Editing a minibinder against the GGA2 VHS domain

The target is the VHS domain of human ADP-ribosylation factor-binding protein GGA2.

Target sequence: ATDPSMSEQDWSAIQNFCEQVNTDPNGPTHAPWLLAHKIQSPQEKEALYALTVLEMCMNHCGEKFHSEVAKFRFLNELIKVLSPKYLGSWATGKVKGRVIEILFSWTVWFPEDIKIRDAYQMLKKQGIIKQ

Starting binder: DEEEEREEERRRERRRSFKAIYKQLKKVLIAMLASEGDEEAEELIERIEREDEEEVERLLEEFMRELERDEDDDDDEDERLFREFLGELFDDDQ

Every structure and binding effect here is a computed prediction, presumably a reasonable guess, but not a measurement.

Q: Is I21L/D70H/D73G favourable or unfavourable for binding?

A: Neither; it is predicted to be neutral. In helix 1, L21 keeps isoleucine's largely hydrophobic site around target F17, V21 and L34, as suits a similar side chain. Binder H70 reaches target R73, while G73 has no steady partner. Edits carry forward only when the design improves, so the start remains the running best.

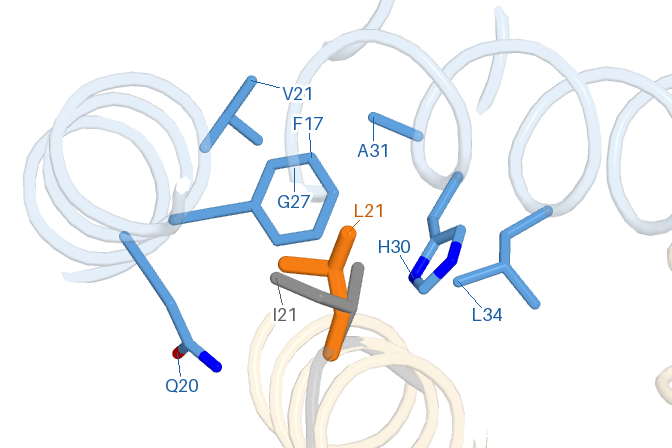
I21L, old side chain gray and new orange, with target F17, V21, H30 and L34 in blue. Throughout, dashed lines are the polar contacts of just the one model drawn; only those that persist from model to model count as bonds in the text.

Q: Does S17T/Y22F/D78G/F85L do anything to binding at all?

A: Not really, by prediction. T17's extra methyl adds packing around target N26 and H30, and F22 still meets target L34. In helix 4, G78 gives up target F72 and R73, and L85 loses a backbone hydrogen bond to target S83. Gains and losses may cancel.

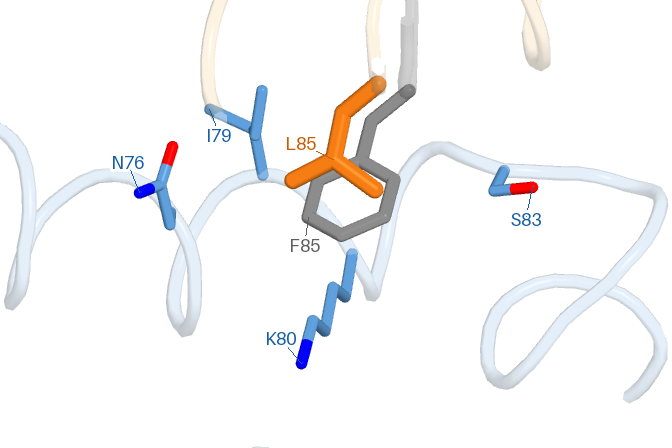
F85L with target N76, I79, K80 and S83.

Q: If we swap in S17T/L81D/L86M, does the binder hold on any differently?

A: Not really; the modelled hold is about the same. T17 repeats its added packing, and D81, like leucine, only grazes target N76. Flexible M86 leaves target I79 but stays against hydrophobic M122 and L123.

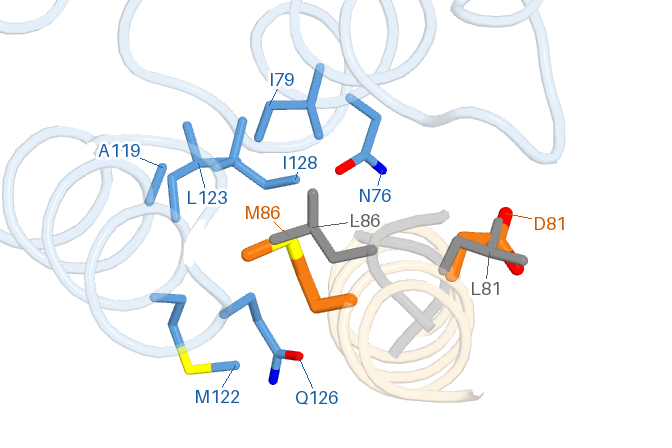
L86M/L81D with target N76, I79, M122, L123 and Q126.

Q: Does Y22F/R83K/L86N compromise recognition of the target?

A: No, predicted recognition is unaffected. F22 keeps target L34 without a hydroxyl, while K83 loses target M122. N86 trades much of leucine's packing for hydrogen bonds to target Q126, which may compensate.

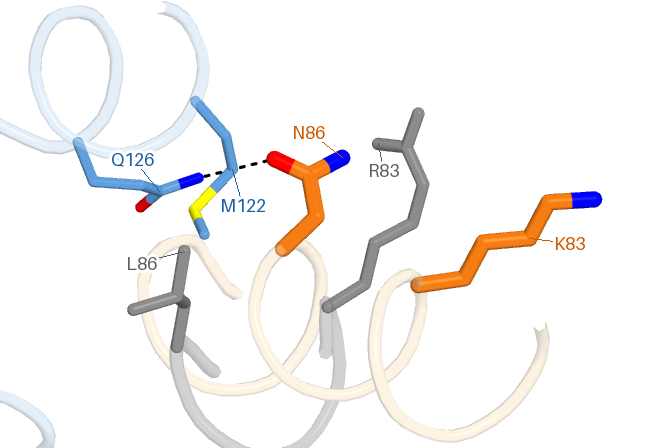
L86N/R83K with target M122 and Q126, the old binder laid onto the new pose.

Q: Is F18P/E51M/E79K favourable or unfavourable for binding?

A: Strongly unfavourable, by prediction. P18 loses the ring that lay against target W33 and L34, and proline may distort helix 1. Uncharged M51 forfeits the salt bridge to target K38. Either loss could outweigh K79's new bridge to target D118.

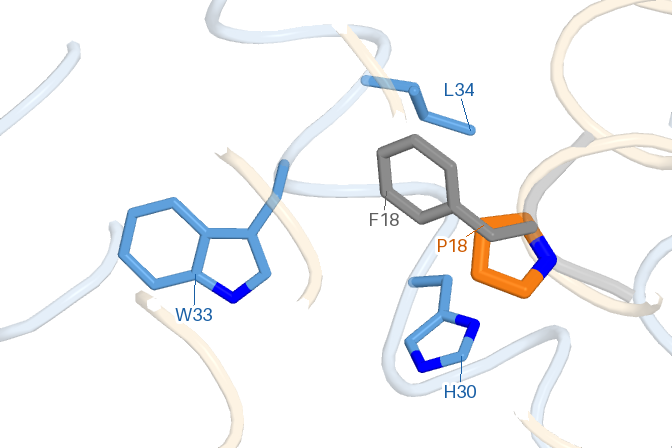
F18P with target H30, W33 and L34.

Q: Does S17T/A20T/E66D/D70H do anything to binding at all?

A: Yes, it is predicted to strengthen it, and this design becomes the running best. T17 keeps its hydrogen bond to target D24 and adds packing there and on N26 and H30; T20 only brushes target Q20. In helix 3, the shorter D66 hydrogen-bonds to target W33 instead of resting against it, and H70 reaches target R73. S17T and D70H also appear in neutral designs, so the other two edits or the combination may matter, but none is isolated.

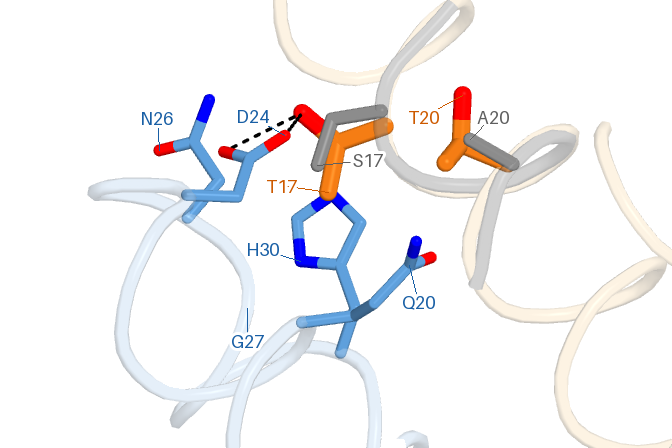
S17T/A20T with target Q20, D24, N26 and H30.

Q: If we swap in L25H/E36K/R47T/F90W, does the binder hold on any differently?

A: Not really, in the prediction. H25 exchanges target L34 and L35 for V53. The charge reversal in K36 gives up target K45 and Y49 for a hydrogen bond to S5. T47 makes no steady contact, and W90 keeps only target Q126. The contacts do not explain why these losses are tolerated.

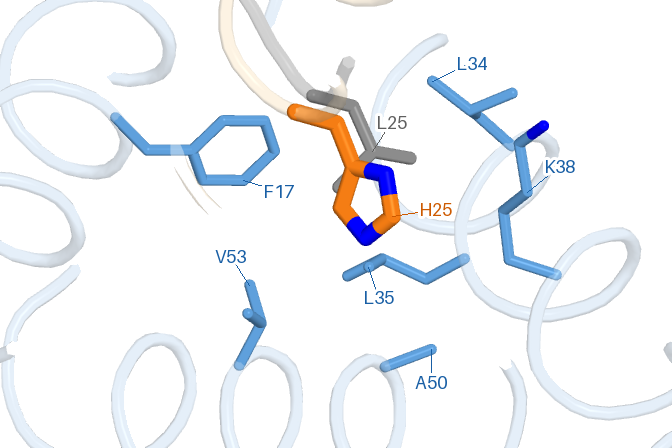
L25H with target F17, L34, L35, K38 and V53.

Q: Does L29Q/D38N/F63M/D73E compromise recognition of the target?

A: Yes, predicted recognition suffers. Polar Q29 loses leucine's seat on target K38, Y49 and A50. In the loops, N38 and E73 lose salt bridges to target K45 and K71 respectively. M63 retains target H30 and W33, though without an aromatic ring. Any of these could contribute.

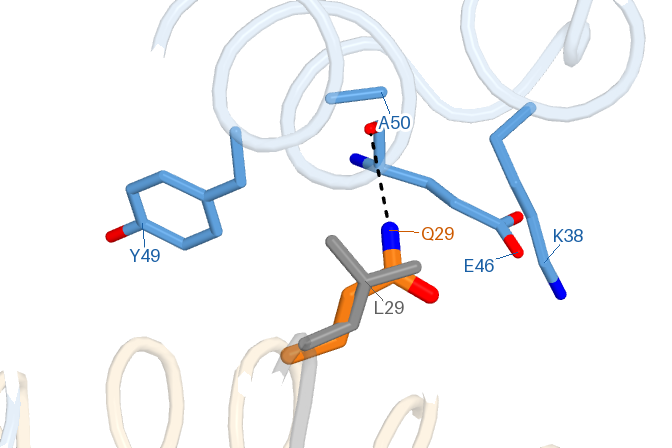
L29Q with target K38, E46, Y49 and A50.

Q: Is F82Y/L86M/D91G favourable or unfavourable for binding?

A: Neither; it computes as neutral. Y82 gains hydrogen bonds to target D118 and the A119 backbone but stops packing on N76 and M122. M86 still covers target I79 and M122, perhaps preserving enough hydrophobic contact. G91 stays off the interface.

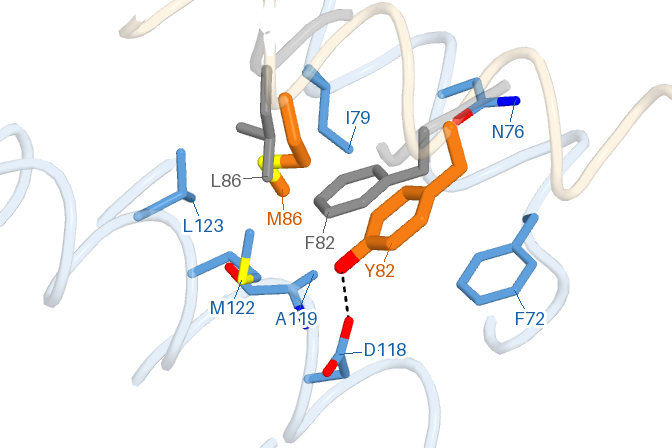
F82Y/L86M with target F72, I79, D118, A119 and M122.

Q: Does L59K/E62Y/L81F/D91E do anything to binding at all?

A: Yes, it weakens predicted binding. In helix 3, K59 loses target H37, Y62 loses target W33, and the unedited D66 no longer hydrogen-bonds to that tryptophan. This loosening seems to outweigh F81's new packing on target N76, K80 and Y86. E91 hardly reaches the target.

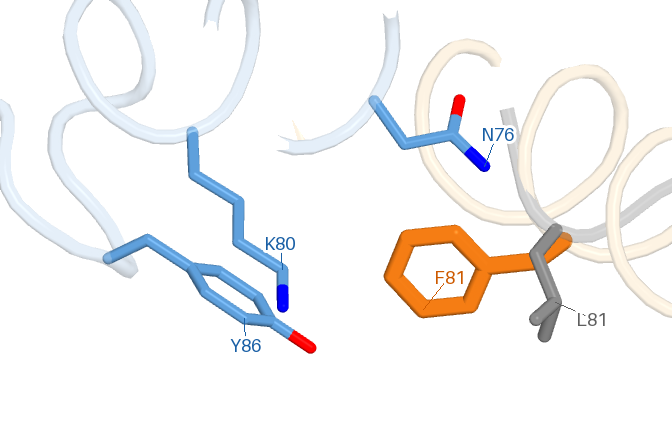
L81F with target N76, K80 and Y86.

Q: If we swap in L59F/F82I/E88N, does the binder hold on any differently?

A: Yes, its modelled hold weakens. F59 and I82 keep their partners, and N88 trades a hydrogen bond to target Y86 for a backbone one to K85. That explains little, but binder F18 and E62 both leave target W33, suggesting that the altered shapes disturb packing elsewhere.

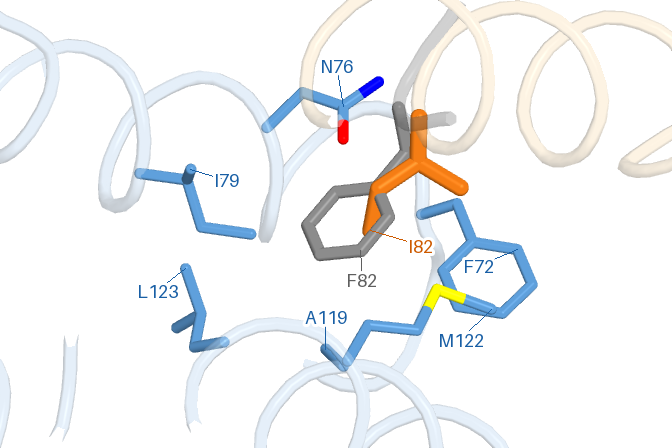
F82I with target F72, N76, I79, A119 and M122.

Q: Does R14M/V28A/F82Y/D91G compromise recognition of the target?

A: No, computed recognition is unaffected. M14 keeps the backbone hydrogen bond to target H30, which needs no charge. The smaller A28 loses target F17, Y82 stays on target F72 and I79 while bonding to the K115 backbone, and G91 remains unengaged.

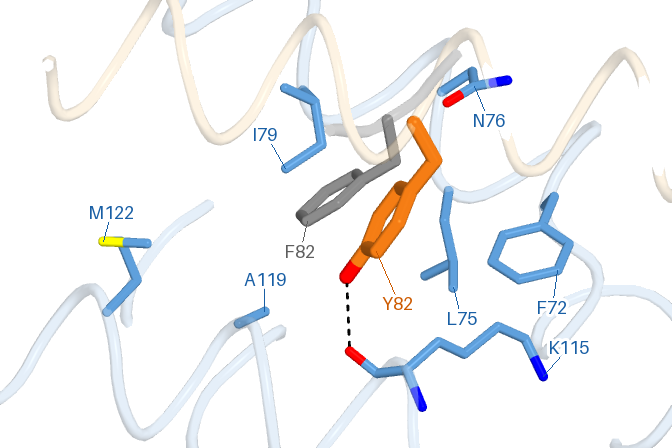
F82Y with target F72, L75, N76, I79 and K115.

Q: Is L59T/D78N/E79Y favourable or unfavourable for binding?

A: Neither, by prediction. T59 keeps target H37 and adds W33, N78 preserves the contacts of the similarly shaped aspartate, and Y79 still rests on target F72. These contacts apparently do not require the two negative charges.

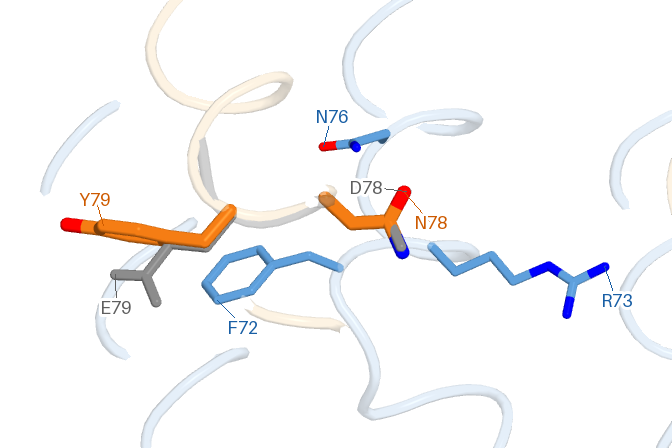
D78N/E79Y with target F72, R73 and N76.

Q: Does E13L/L33M/I48F/D74Q do anything to binding at all?

A: Not really; it is modelled as neutral. M33 keeps target Y49 but loses K45, perhaps offset in helix 2 by the larger F48 reaching target K38 and E46. Binder positions 13 and 74 remain peripheral.

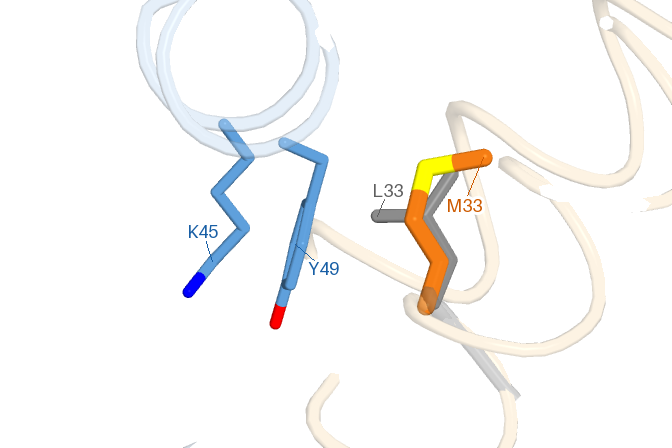
L33M with target K45 and Y49.

Q: If we swap in F18M/F63W/D73Q, does the binder hold on any differently?

A: Yes, it is expected to hold less well. M18 shifts from target W33 and L34 to H30, while bulkier W63 shifts from target H30 and W33 to L34 and H37. Both leave the tryptophan, suggesting that phenylalanine fits it better, though Q73 also loses the bridge to target K71.

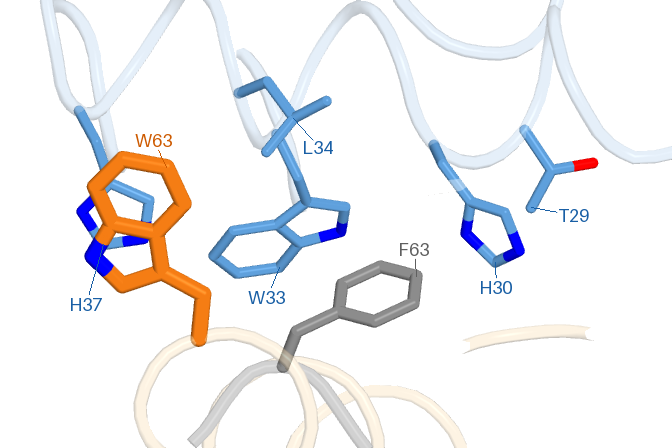
F63W with target H30, W33, L34 and H37.

Q: Does E79V/L81D/F82Y compromise recognition of the target?

A: No, predicted recognition improves, and this design becomes the running best. Where leucine hardly touched anything, D81 forms a salt bridge with target R73, and the unedited D78 gains hydrogen bonds to the target backbone at F72 and R73. V79 only grazes the surface, and Y82 keeps just target F72. Helix 4 may settle into a more polar fit. L81D and F82Y each appear in neutral designs, so context probably matters.

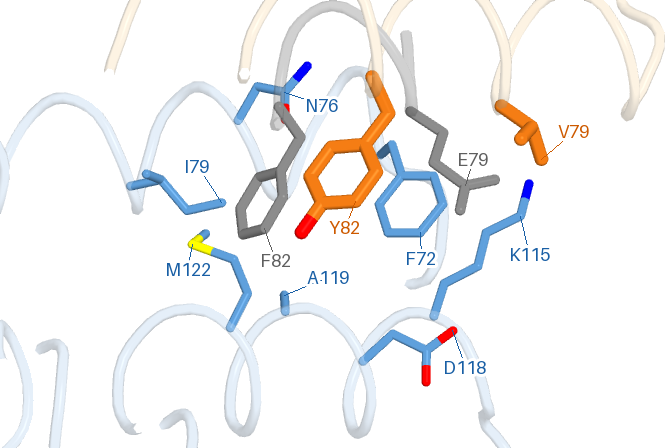
F82Y/E79V with target F72, I79, K115 and M122.

Q: Is T20R/V28A/E40D/Y82F favourable or unfavourable for binding?

A: Neither, as computed. R20 bridges to target D24, while the shorter A28 loses target I14 and V53, and D40 withdraws from target K45. F82 meets target F72 as tyrosine does, suggesting that the hydroxyl is dispensable.

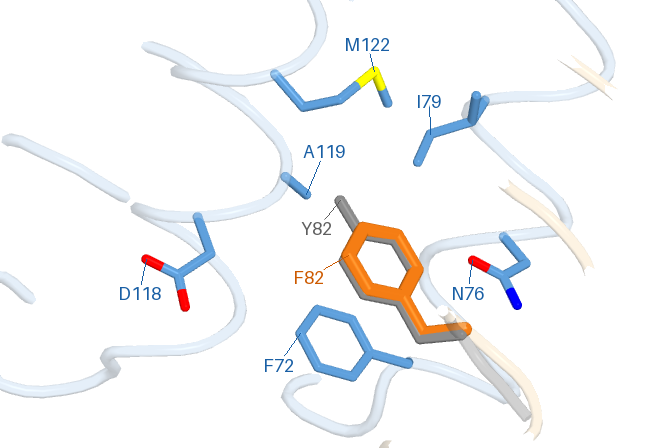
Y82F with target F72, N76, I79 and M122.

Q: Does E13L/E77K/V79D do anything to binding at all?

A: Not really, by prediction. D79 pairs with the positive target K115, but binder D73 loses its bridge to target K71, possibly an even trade. L13 and K77 make little or no contact.

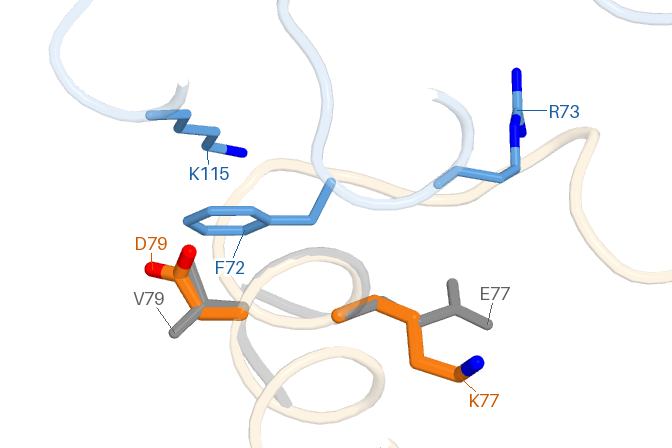
V79D/E77K with target F72, R73 and K115.

Q: If we swap in R14E/S35L/F63V, does the binder hold on any differently?

A: Yes, its predicted hold is far weaker. E14 loses the backbone hydrogen bond to target H30, and L35 lacks the hydroxyl that bonded to target D10. The small V63 keeps target W33 but loses H30, and binder F18 and E62 leave the tryptophan. The damage is plausibly cumulative.

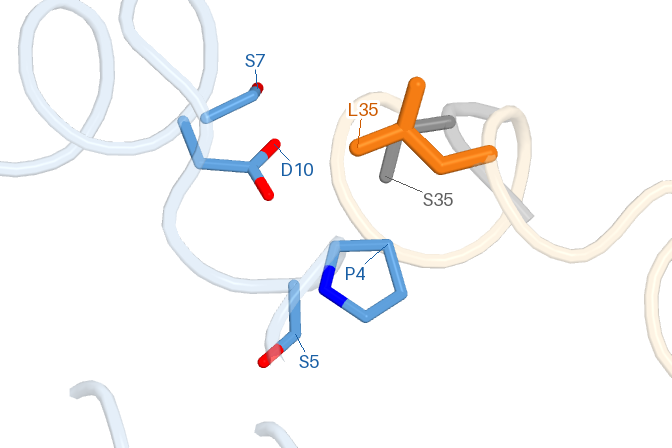
S35L with target S7 and D10.

The best design overall carries S17T/A20T/E66D/D70H/E79V/L81D/F82Y. It is predicted to bind better than the start, with a confidently modelled interface.

Final binder: DEEEEREEERRRERRRTFKTIYKQLKKVLIAMLASEGDEEAEELIERIEREDEEEVERLLEEFMRDLERHEDDDDDEDVRDYREFLGELFDDDQ

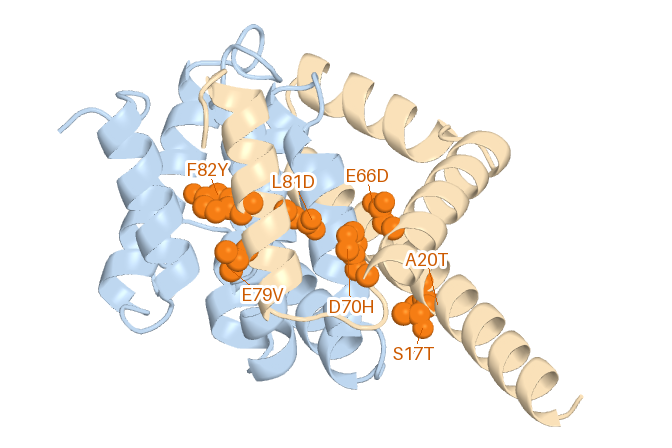
The final complex, target pale blue and binder pale orange, with side chains that differ from the start as orange spheres.

The predictions favour a hydrophobic face on helix 1, with binder I21, L25, L29 and M32 along target F17, L34 and Y49, though position 25 tolerates histidine. Small hydrogen-bonding residues flank it: T17 for target D24, and S35 for target D10.

They also favour phenylalanines at binder 18 and 63 around target W33, with D66 hydrogen-bonding to it. Every design that replaces either ring fares worse, although always alongside other edits. Acidic residues suit the target's basic patches, with binder D38 facing target K45, and D75, D78 and D81 facing target K115 and R73. Binder position 82 accepts either phenylalanine or tyrosine against target F72.

On the same grouped evidence, the predictions argue against proline in helix 1, a polar residue at 29, leucine at 35, lysine or phenylalanine at 59, and above all edits that loosen the packing around target H30 and W33.